# Designing a minibinder against a multidrug resistance operon repressor

Target, the multidrug resistance operon repressor from Marinomonas spartinae: MEDQALALRSLFIGSIDSLKIAMKKAMMEQNISGSPLLFFVLDHIQNIPNCTALDISQKMHRDKGQVTRVIKELIDKGLVTKQINQRDRRSNFIFLTEEGKAYHRILKHADNDAITLMKTNISSEELDTFLRVGQRMLQNIQSHIKEP

Starting binder, 64 residues: SSLTPEERRERAAMRYRSAKRAAELYIQAVKRGDDKESKEEAQEFKDLYKFFTSRGNRSLREAQ

Predicted complex (target, then binder):
């Protein structure tokens, strides 16, 4: 008798923690101190047009205060900059600097490498099935969280 | 910039370390093959090598 609930929990937590460790190593190789969260925020800034701290908070399901502190750290490192949002002066647009774009590309390669390693000896059909089932599981829990 | 000469030398060293990583990634892409994707990736990392080297050189000049 197998405990699917324990195996499922261990799979997701173990996978996320392993990817974070891989990113932390890549950041340390680039002399970028801090949590792997710095990369994930950089990646959202790269991919969200006219990005704000609220956009990142919503995408990452994280407290806006926490996201704001990460953005401040990235600004201090010279990787990110803010510009005035003309429509809402309380909310700045956030951009990668030229240095931020360069470091993002190196770290993105490391992230892609880790994902490629996870897919080793897994067929497209197996991966497609895993993703379809996984997306349904994610939707189920997210629908429950949103209920009043 | 308000950085001290020591801080500028440290930034230069960091940038040269990043240039080294870009060079390693360039070599990996070249070794992977001559297909279009490998060539485009190699060129991308070659450009990053030049970027980091140029920024490191600038930091050293500004520290003098």
């Amino acid at each position: 008798m197998e405990d699917q609930a324990l195996a499922l929990r261990s799979l997701f937590i173990g996978s996320i923690d392993s990817l974070k460790i891989a990113m932390k190593k890549a950041m340390m190789e680039q002399n970028i101190s801090g949590s792997p969260l710095l990369f994930f925020v950089l990646d959202h800034i790269q991919n969200i047009p006219n990005c704000t701290a609220l956009d990142i908070s919503q995408k990452m399901h994280r407290d806006k205060g926490q996201v704001t502190r990460v953005i401040k750290e990235l600004i201090d490192k010279g990787l990110v900059t803010k510009q005035i949002n003309q429509r809402d002066r309380r909310s700045n647009f956030i951009f990668l600097t030229e240095e931020g774009k360069a470091y993002h590309r190196i770290l993105k390669h490391a992230d892609n490498d880790a994902i490629t390693l996870m897919k080793t000896n897994i067929s497209s059909e197996e991966l497609d099935t895993f993703l379809r089932v996984g997306q349904r599981m994610l939707q189920n829990i997210q629908s429950h969280i949103k209920e009043p | 910039s308000s950085l001290t000469p020591e801080e500028r030398r440290e930034r230069a060293a960091m940038r040269y370390r990043s240039a080294k990583r870009a060079a390693e990634l360039y070599i990996q892409a070249v070794k992977r093959g001559d297909d279009k994707e490998s060539k485009e990736e190699a060129q991308e990392f070659k450009d990053l090598y030049k970027f980091f080297t140029s920024r490191g050189n600038r930091s050293l000049r500004e520290a003098q």

The site is a helical stretch of the target running from E98 to D113, together with its Q30 and the neighboring loop residue N31. The binder meets it with two helices, helix 1 and helix 2.

Nothing here was measured; every structure and every effect on binding is a model's prediction. Each design is made from, and compared with, the best one so far, which I call the template.

## Around the target's R105 and H109, and out toward K77

The first replacement is F45→Y in binder helix 2, where the phenylalanine rests against the target's R105 and H109. Of the two, the template is predicted to be the better binder by far. The variant has no reliable placement on the target. Tyrosine adds only a hydroxyl, so the ring tip may lack room for it, or a partner to hydrogen bond with.

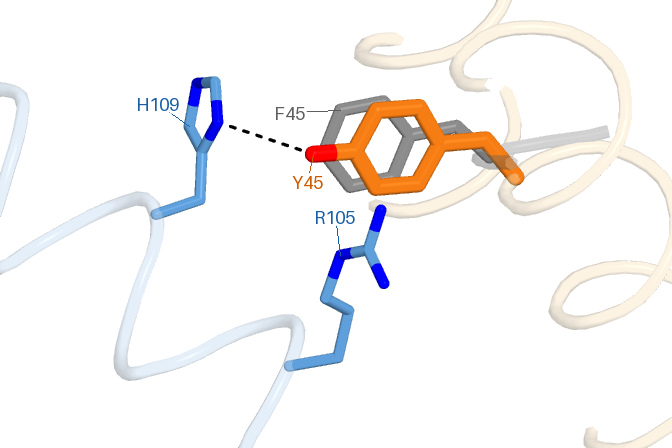
F45→Y beside the target's R105 and H109, with the old side chain gray, the new one orange and target residues blue. Dashes in these pictures mark polar contacts in a single prediction; a bond that most other predictions lack is treated as absent in the text.

In helix 1, R11→L replaces an arginine that only grazes the target's K77. Applied to this binder, it is predicted to be neutral. The leucine makes no lasting contact, suggesting that this position lies outside the working interface. The template keeps R11.

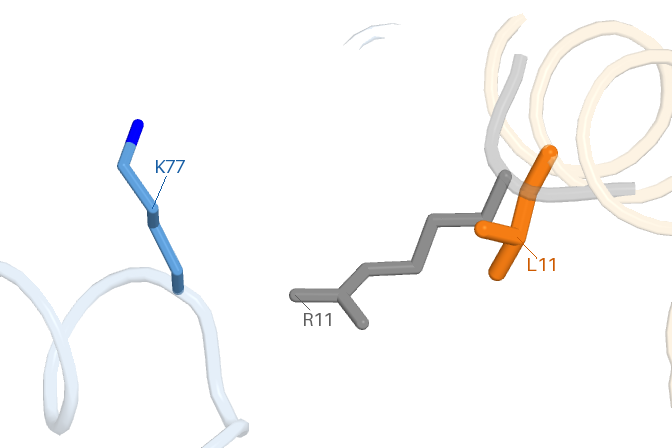
R11→L with the target's K77.

F45→M swaps the ring lying on the target's R105 and H109 for a flexible chain. If it is made, binding is likely to be poorer. Methionine keeps the R105 contact but misses H109, and the binder's E41 loses its salt bridge to R105. The template keeps F45.

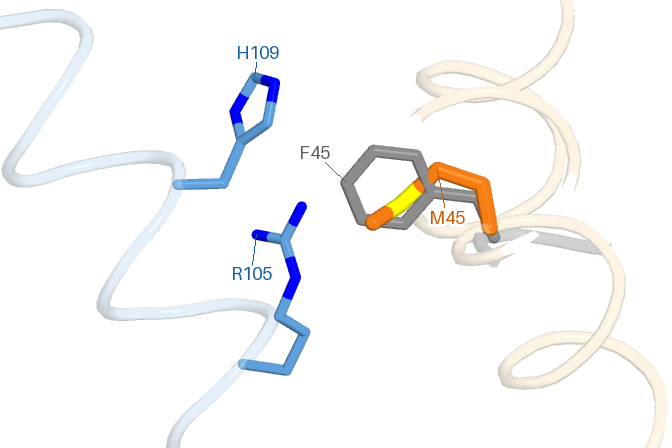
F45→M with the target's R105 and H109.

F45→L puts a branched side chain against the same pair of target residues. In the model, this disfavors binding. Leucine reaches H109 but misses R105, and the binder's E41 again loses its salt bridge. Hydrophobicity alone seems insufficient here. A flat, unsubstituted ring spans both residues and may help hold the arginine in position, so F45 stays.

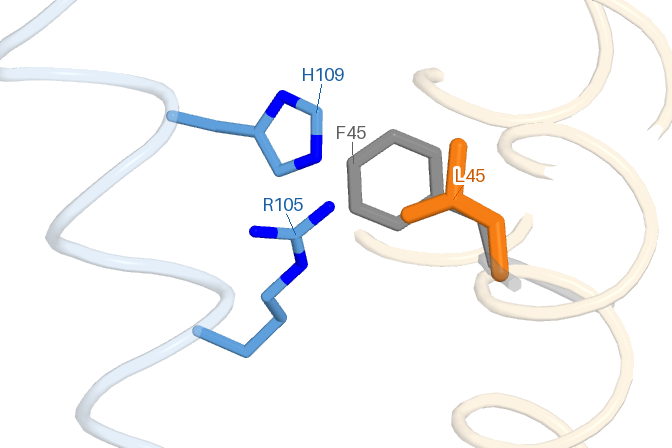
F45→L with the target's R105 and H109.

Next door, the binder's E44 both lies against the target's R105 and forms a salt bridge with it. Between the template and the E44→F variant, the prediction heavily favors the template. No convincing complex emerges. An aromatic ring can stack on arginine, but here it apparently cannot stand in for the negative charge, or is too bulky.

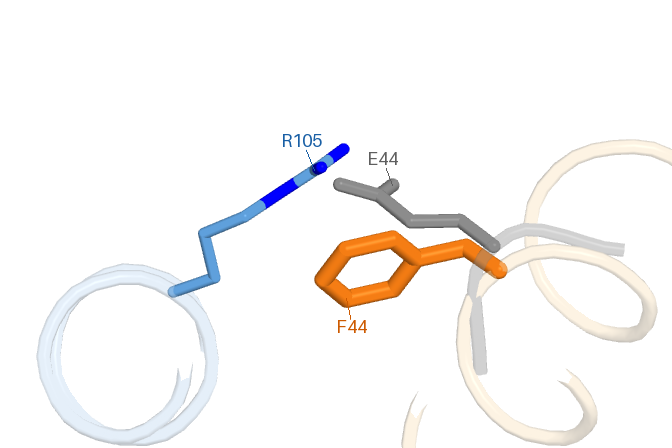
E44→F with the target's R105.

## The charged contacts at the target's E99 and R105

The next design combines R15→E and E41→M. The binder's R15 forms a salt bridge with the target's E99, while E41 pairs with the target's R105 and hydrogen bonds to H109. Together, the replacements are predicted to be detrimental, and neither is kept. The binder's position becomes uncertain. Placing an acid near E99 and removing one from R105 are both plausible causes, and this design cannot separate them.

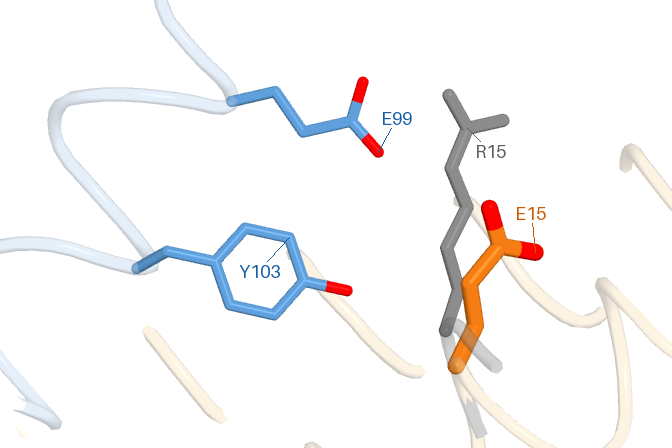
R15→E with the target's E99 and Y103.

R55→A, in helix 2, removes another salt bridge to the target's E99. With this replacement, binding is likely to be comparable. Alanine has no steady contact, and the binder's S18 also loses its hydrogen bond to the target's Y103. Both interactions look dispensable in this setting; exposed salt bridges often add little because water competes for the charges. With nothing gained, R55 stays.

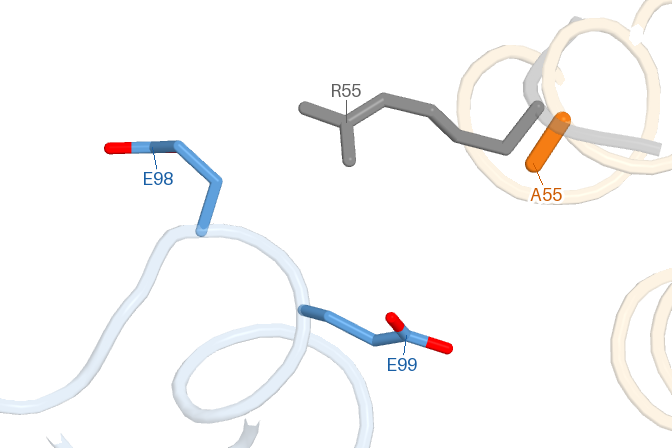
R55→A with the target's E98 and E99.

## Along helix 1 and the target's Q30 and N31

The binder's M14 sits against the target's loop residue N31. M14→I is predicted to favor binding, and the variant becomes the template. Isoleucine touches the same N31, while the binder's E44 loses its packing against the target's R105, so the contacts do not explain the gain. Possibly a shorter, stiffer side chain gives up less freedom on binding.

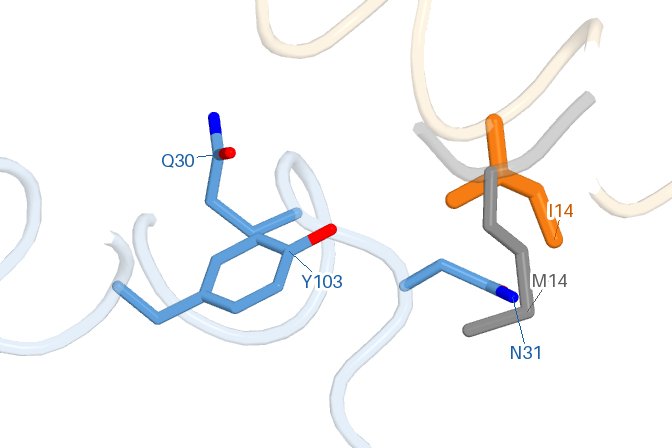
M14→I with the target's Q30, N31 and Y103.

I14→S and L25→P come together, replacing the binder residues that lie against the target's N31 and H109, respectively. The template is expected to be much the better binder, and it stands. The model finds no dependable pose for the variant. Proline lacks the backbone NH that a helix needs and may distort helix 1, while serine gives up nonpolar surface. Either or both could be responsible.

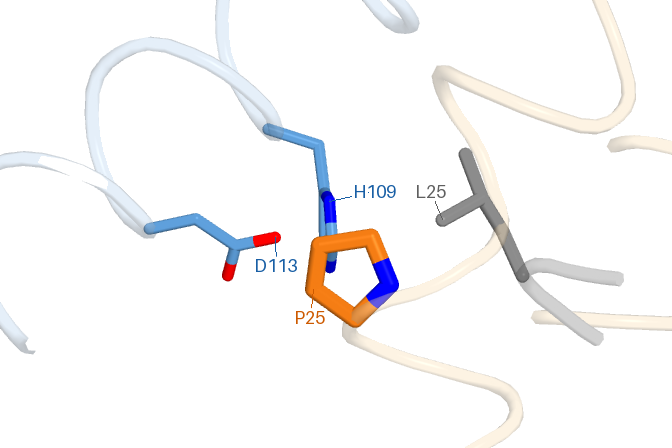
L25→P with the target's H109 and D113, the variant overlaid on the earlier design's pose.

The binder's S18 hydrogen bonds to the target's Q30 and Y103. Applied to this template, S18→A is predicted to be severely detrimental and is dropped. The variant has no trustworthy binding position, although all it lacks is a hydroxyl. Since the Y103 bond disappeared harmlessly with R55→A, I suspect that the Q30 bond, or having at least some polar partner in this spot, is what matters.

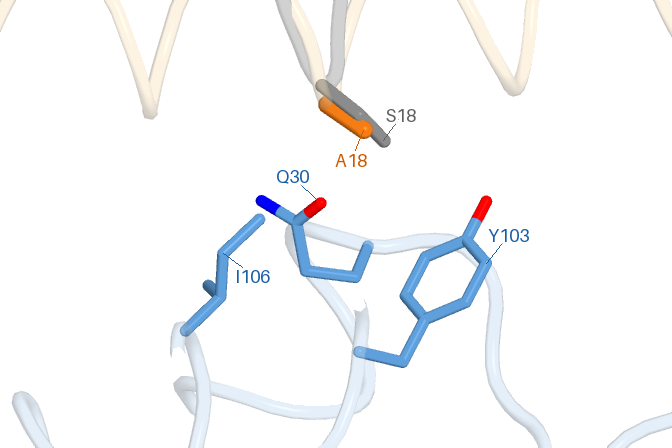
S18→A with the target's Q30, Y103 and I106.

K31→E reverses the charge of a helix 1 residue with no regular target contact. If it is made, binding is likely to be about the same. Glutamate also stays clear of the target, which probably explains the indifference. The template keeps K31.

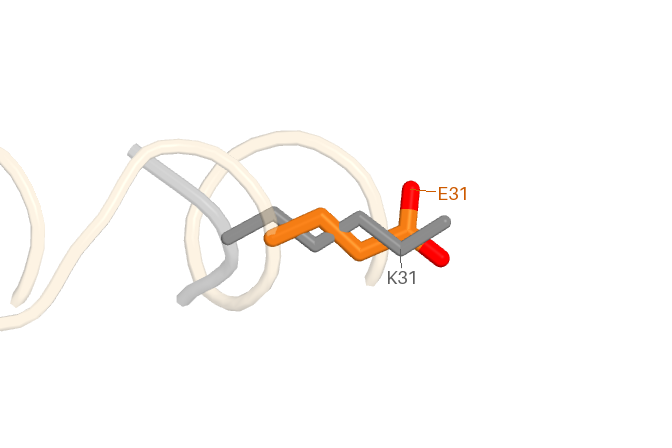
K31→E, with no target residue close enough to be drawn.

## The target's H109 and its neighbors

L25→M and E41→V alter both helices at once. In the template, L25 lies on the target's H109 and E41 forms a salt bridge with its R105. The pair strongly disfavors binding in the model and is not kept. M25 has no steady contact, and V41 only brushes H109. The binder's F45 also comes away from R105, though E44 regains its packing there. The whole patch seems to loosen, but neither replacement can be singled out.

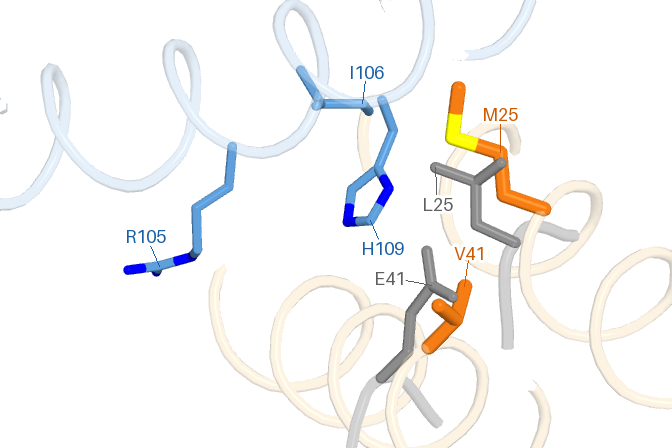
E41→V and L25→M with the target's R105, I106 and H109.

Another design pairs R17→Y with L25→Y. The binder's R17 scarcely reaches the target's E29, and L25 rests on its H109. Neither this variant nor the template is predicted to be the better binder, so the template stands.

Y17 now lies against the target's Q30, and Y25 against its I106 and H109. The binder's R11 gains a hydrogen bond to the backbone of the target's D76, and I14 picks up the target's I32 and Y103. However, the binder's S18 loses its bond to Y103, and E41 loses its salt bridge to R105. The added contacts may simply offset the lost ones.

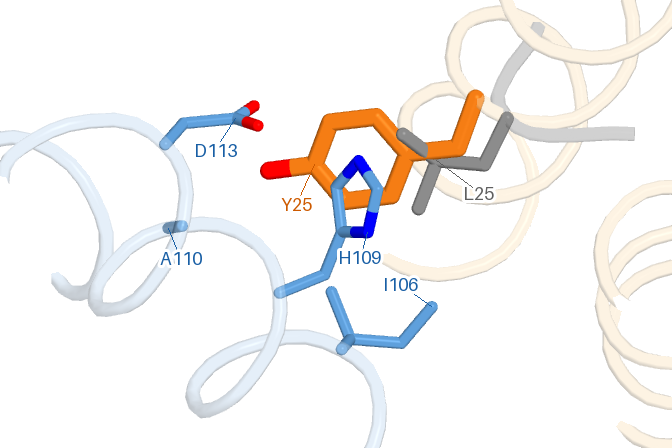
L25→Y with the target's I106, H109, A110 and D113.

## The target's E98 and E99

In helix 2, F51 covers the target's E98, E99 and A102. F51→L is predicted to be highly detrimental to binding, and F51 stays. The leucine variant cannot be placed with confidence. Although the patch is acidic, the glutamates' carbon chains and the small alanine offer a nonpolar surface, which a broad ring probably covers better than leucine can.

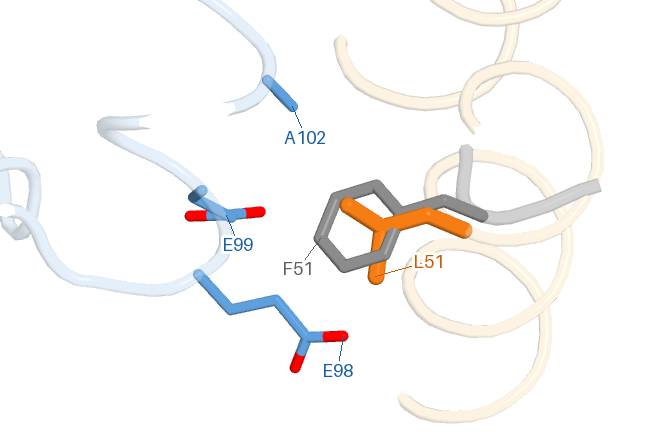
F51→L with the target's E98, E99 and A102.

R15→Y replaces the helix 1 arginine that forms a salt bridge with the target's E99. If it is made, binding is likely to be better, and this design becomes the template. Tyrosine both hydrogen bonds to E99 and packs against it. Position 15 therefore seems not to need a positive charge, and a polar bond backed by a ring may serve better than a flexible ion pair.

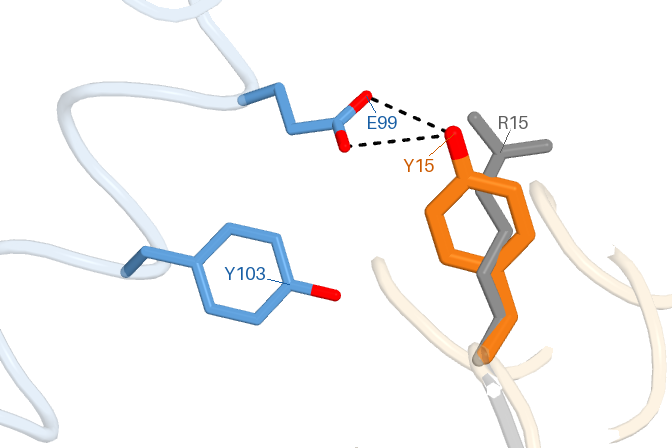
R15→Y with the target's E99 and Y103.

## From the target's A102 to D113

Q28→E and L48→I are made together. The binder's Q28 just skims the target's H109, while L48 sits on its A102 and R105. The combination is predicted to favor binding and is carried forward.

I48 keeps both contacts and adds the target's I106. The binder's L25 and F45 now reach I106 too, though F52 lets go of it, and E44 packs on the target's R105 again. E28 ends up near the target's D113, a like charge. Closer packing around I106 is a plausible explanation, but this design alone cannot assign the credit.

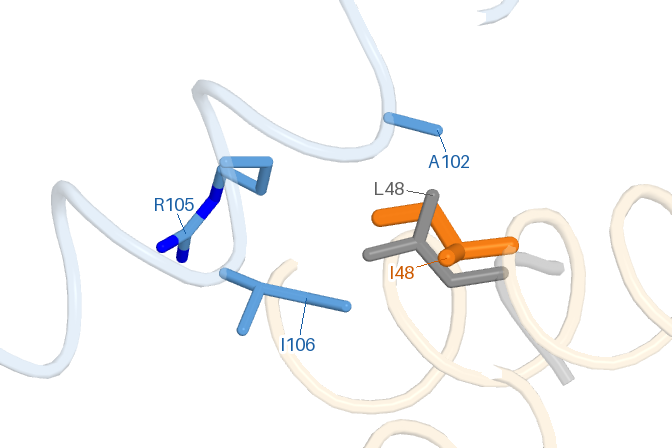
L48→I with the target's A102, R105 and I106.

E28→Q reverts the binder glutamate near the target's D113 while leaving I48 in place. Of the template and this variant, neither is expected to bind better, so E28 stays. Glutamine goes back to skimming the target's H109. The like charges apparently cost little at this edge, and because the gain survives the reversion, L48→I is its likely source.

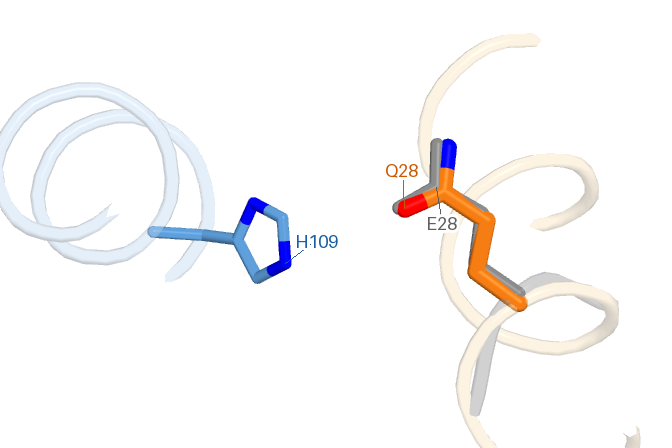
E28→Q with the target's H109.

## What this target wants from a binder

The best design overall carries M14→I, R15→Y, Q28→E and L48→I. It is predicted to bind far better than the starting binder, with a confidently modelled interface.

Its sequence: SSLTPEERRERAAIYYRSAKRAAELYIEAVKRGDDKESKEEAQEFKDIYKFFTSRGNRSLREAQ

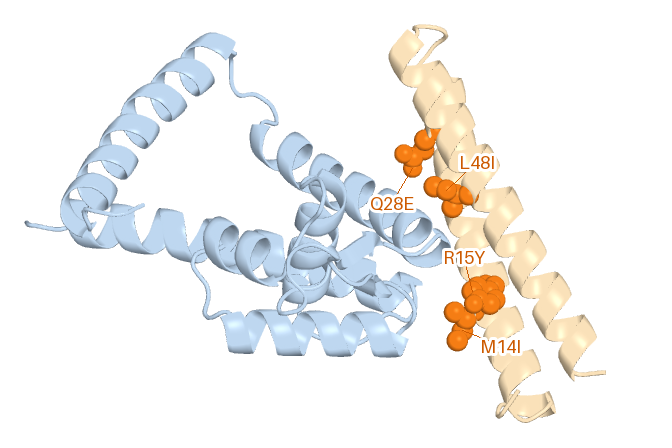
The whole final complex, with the target pale blue, the binder pale orange and side chains that differ from the start as orange spheres.

The predictions favor a nonpolar face on binder helix 2, laid along the target's helix. Phenylalanine at 45 covers the target's R105, I106 and H109, isoleucine at 48 fits against A102, R105 and I106, and phenylalanine at 51 covers E98, E99 and A102. The binder's F52 adds contact with the target's A102 and Y103, but was never varied.

The favored polar contacts are a glutamate at binder position 44 for the target's R105, a serine at 18 for its Q30 and Y103, and a tyrosine at 15 for its E99. Isoleucine at 14 is preferred to methionine against the target's N31. Keeping the binder's E41 and L25 is prudent, though both were only changed alongside other residues. Binder positions 11, 28, 31 and 55 tolerate the replacements tried.

The predictions argue against tyrosine, methionine or leucine at binder position 45, leucine at 51, phenylalanine at 44 and alanine at 18. An acid at 15 and a proline within helix 1 are also suspect, on less direct evidence. Overall, side chains that match the shape of this surface and keep its key polar partners are favored over simply adding bulk or contacts.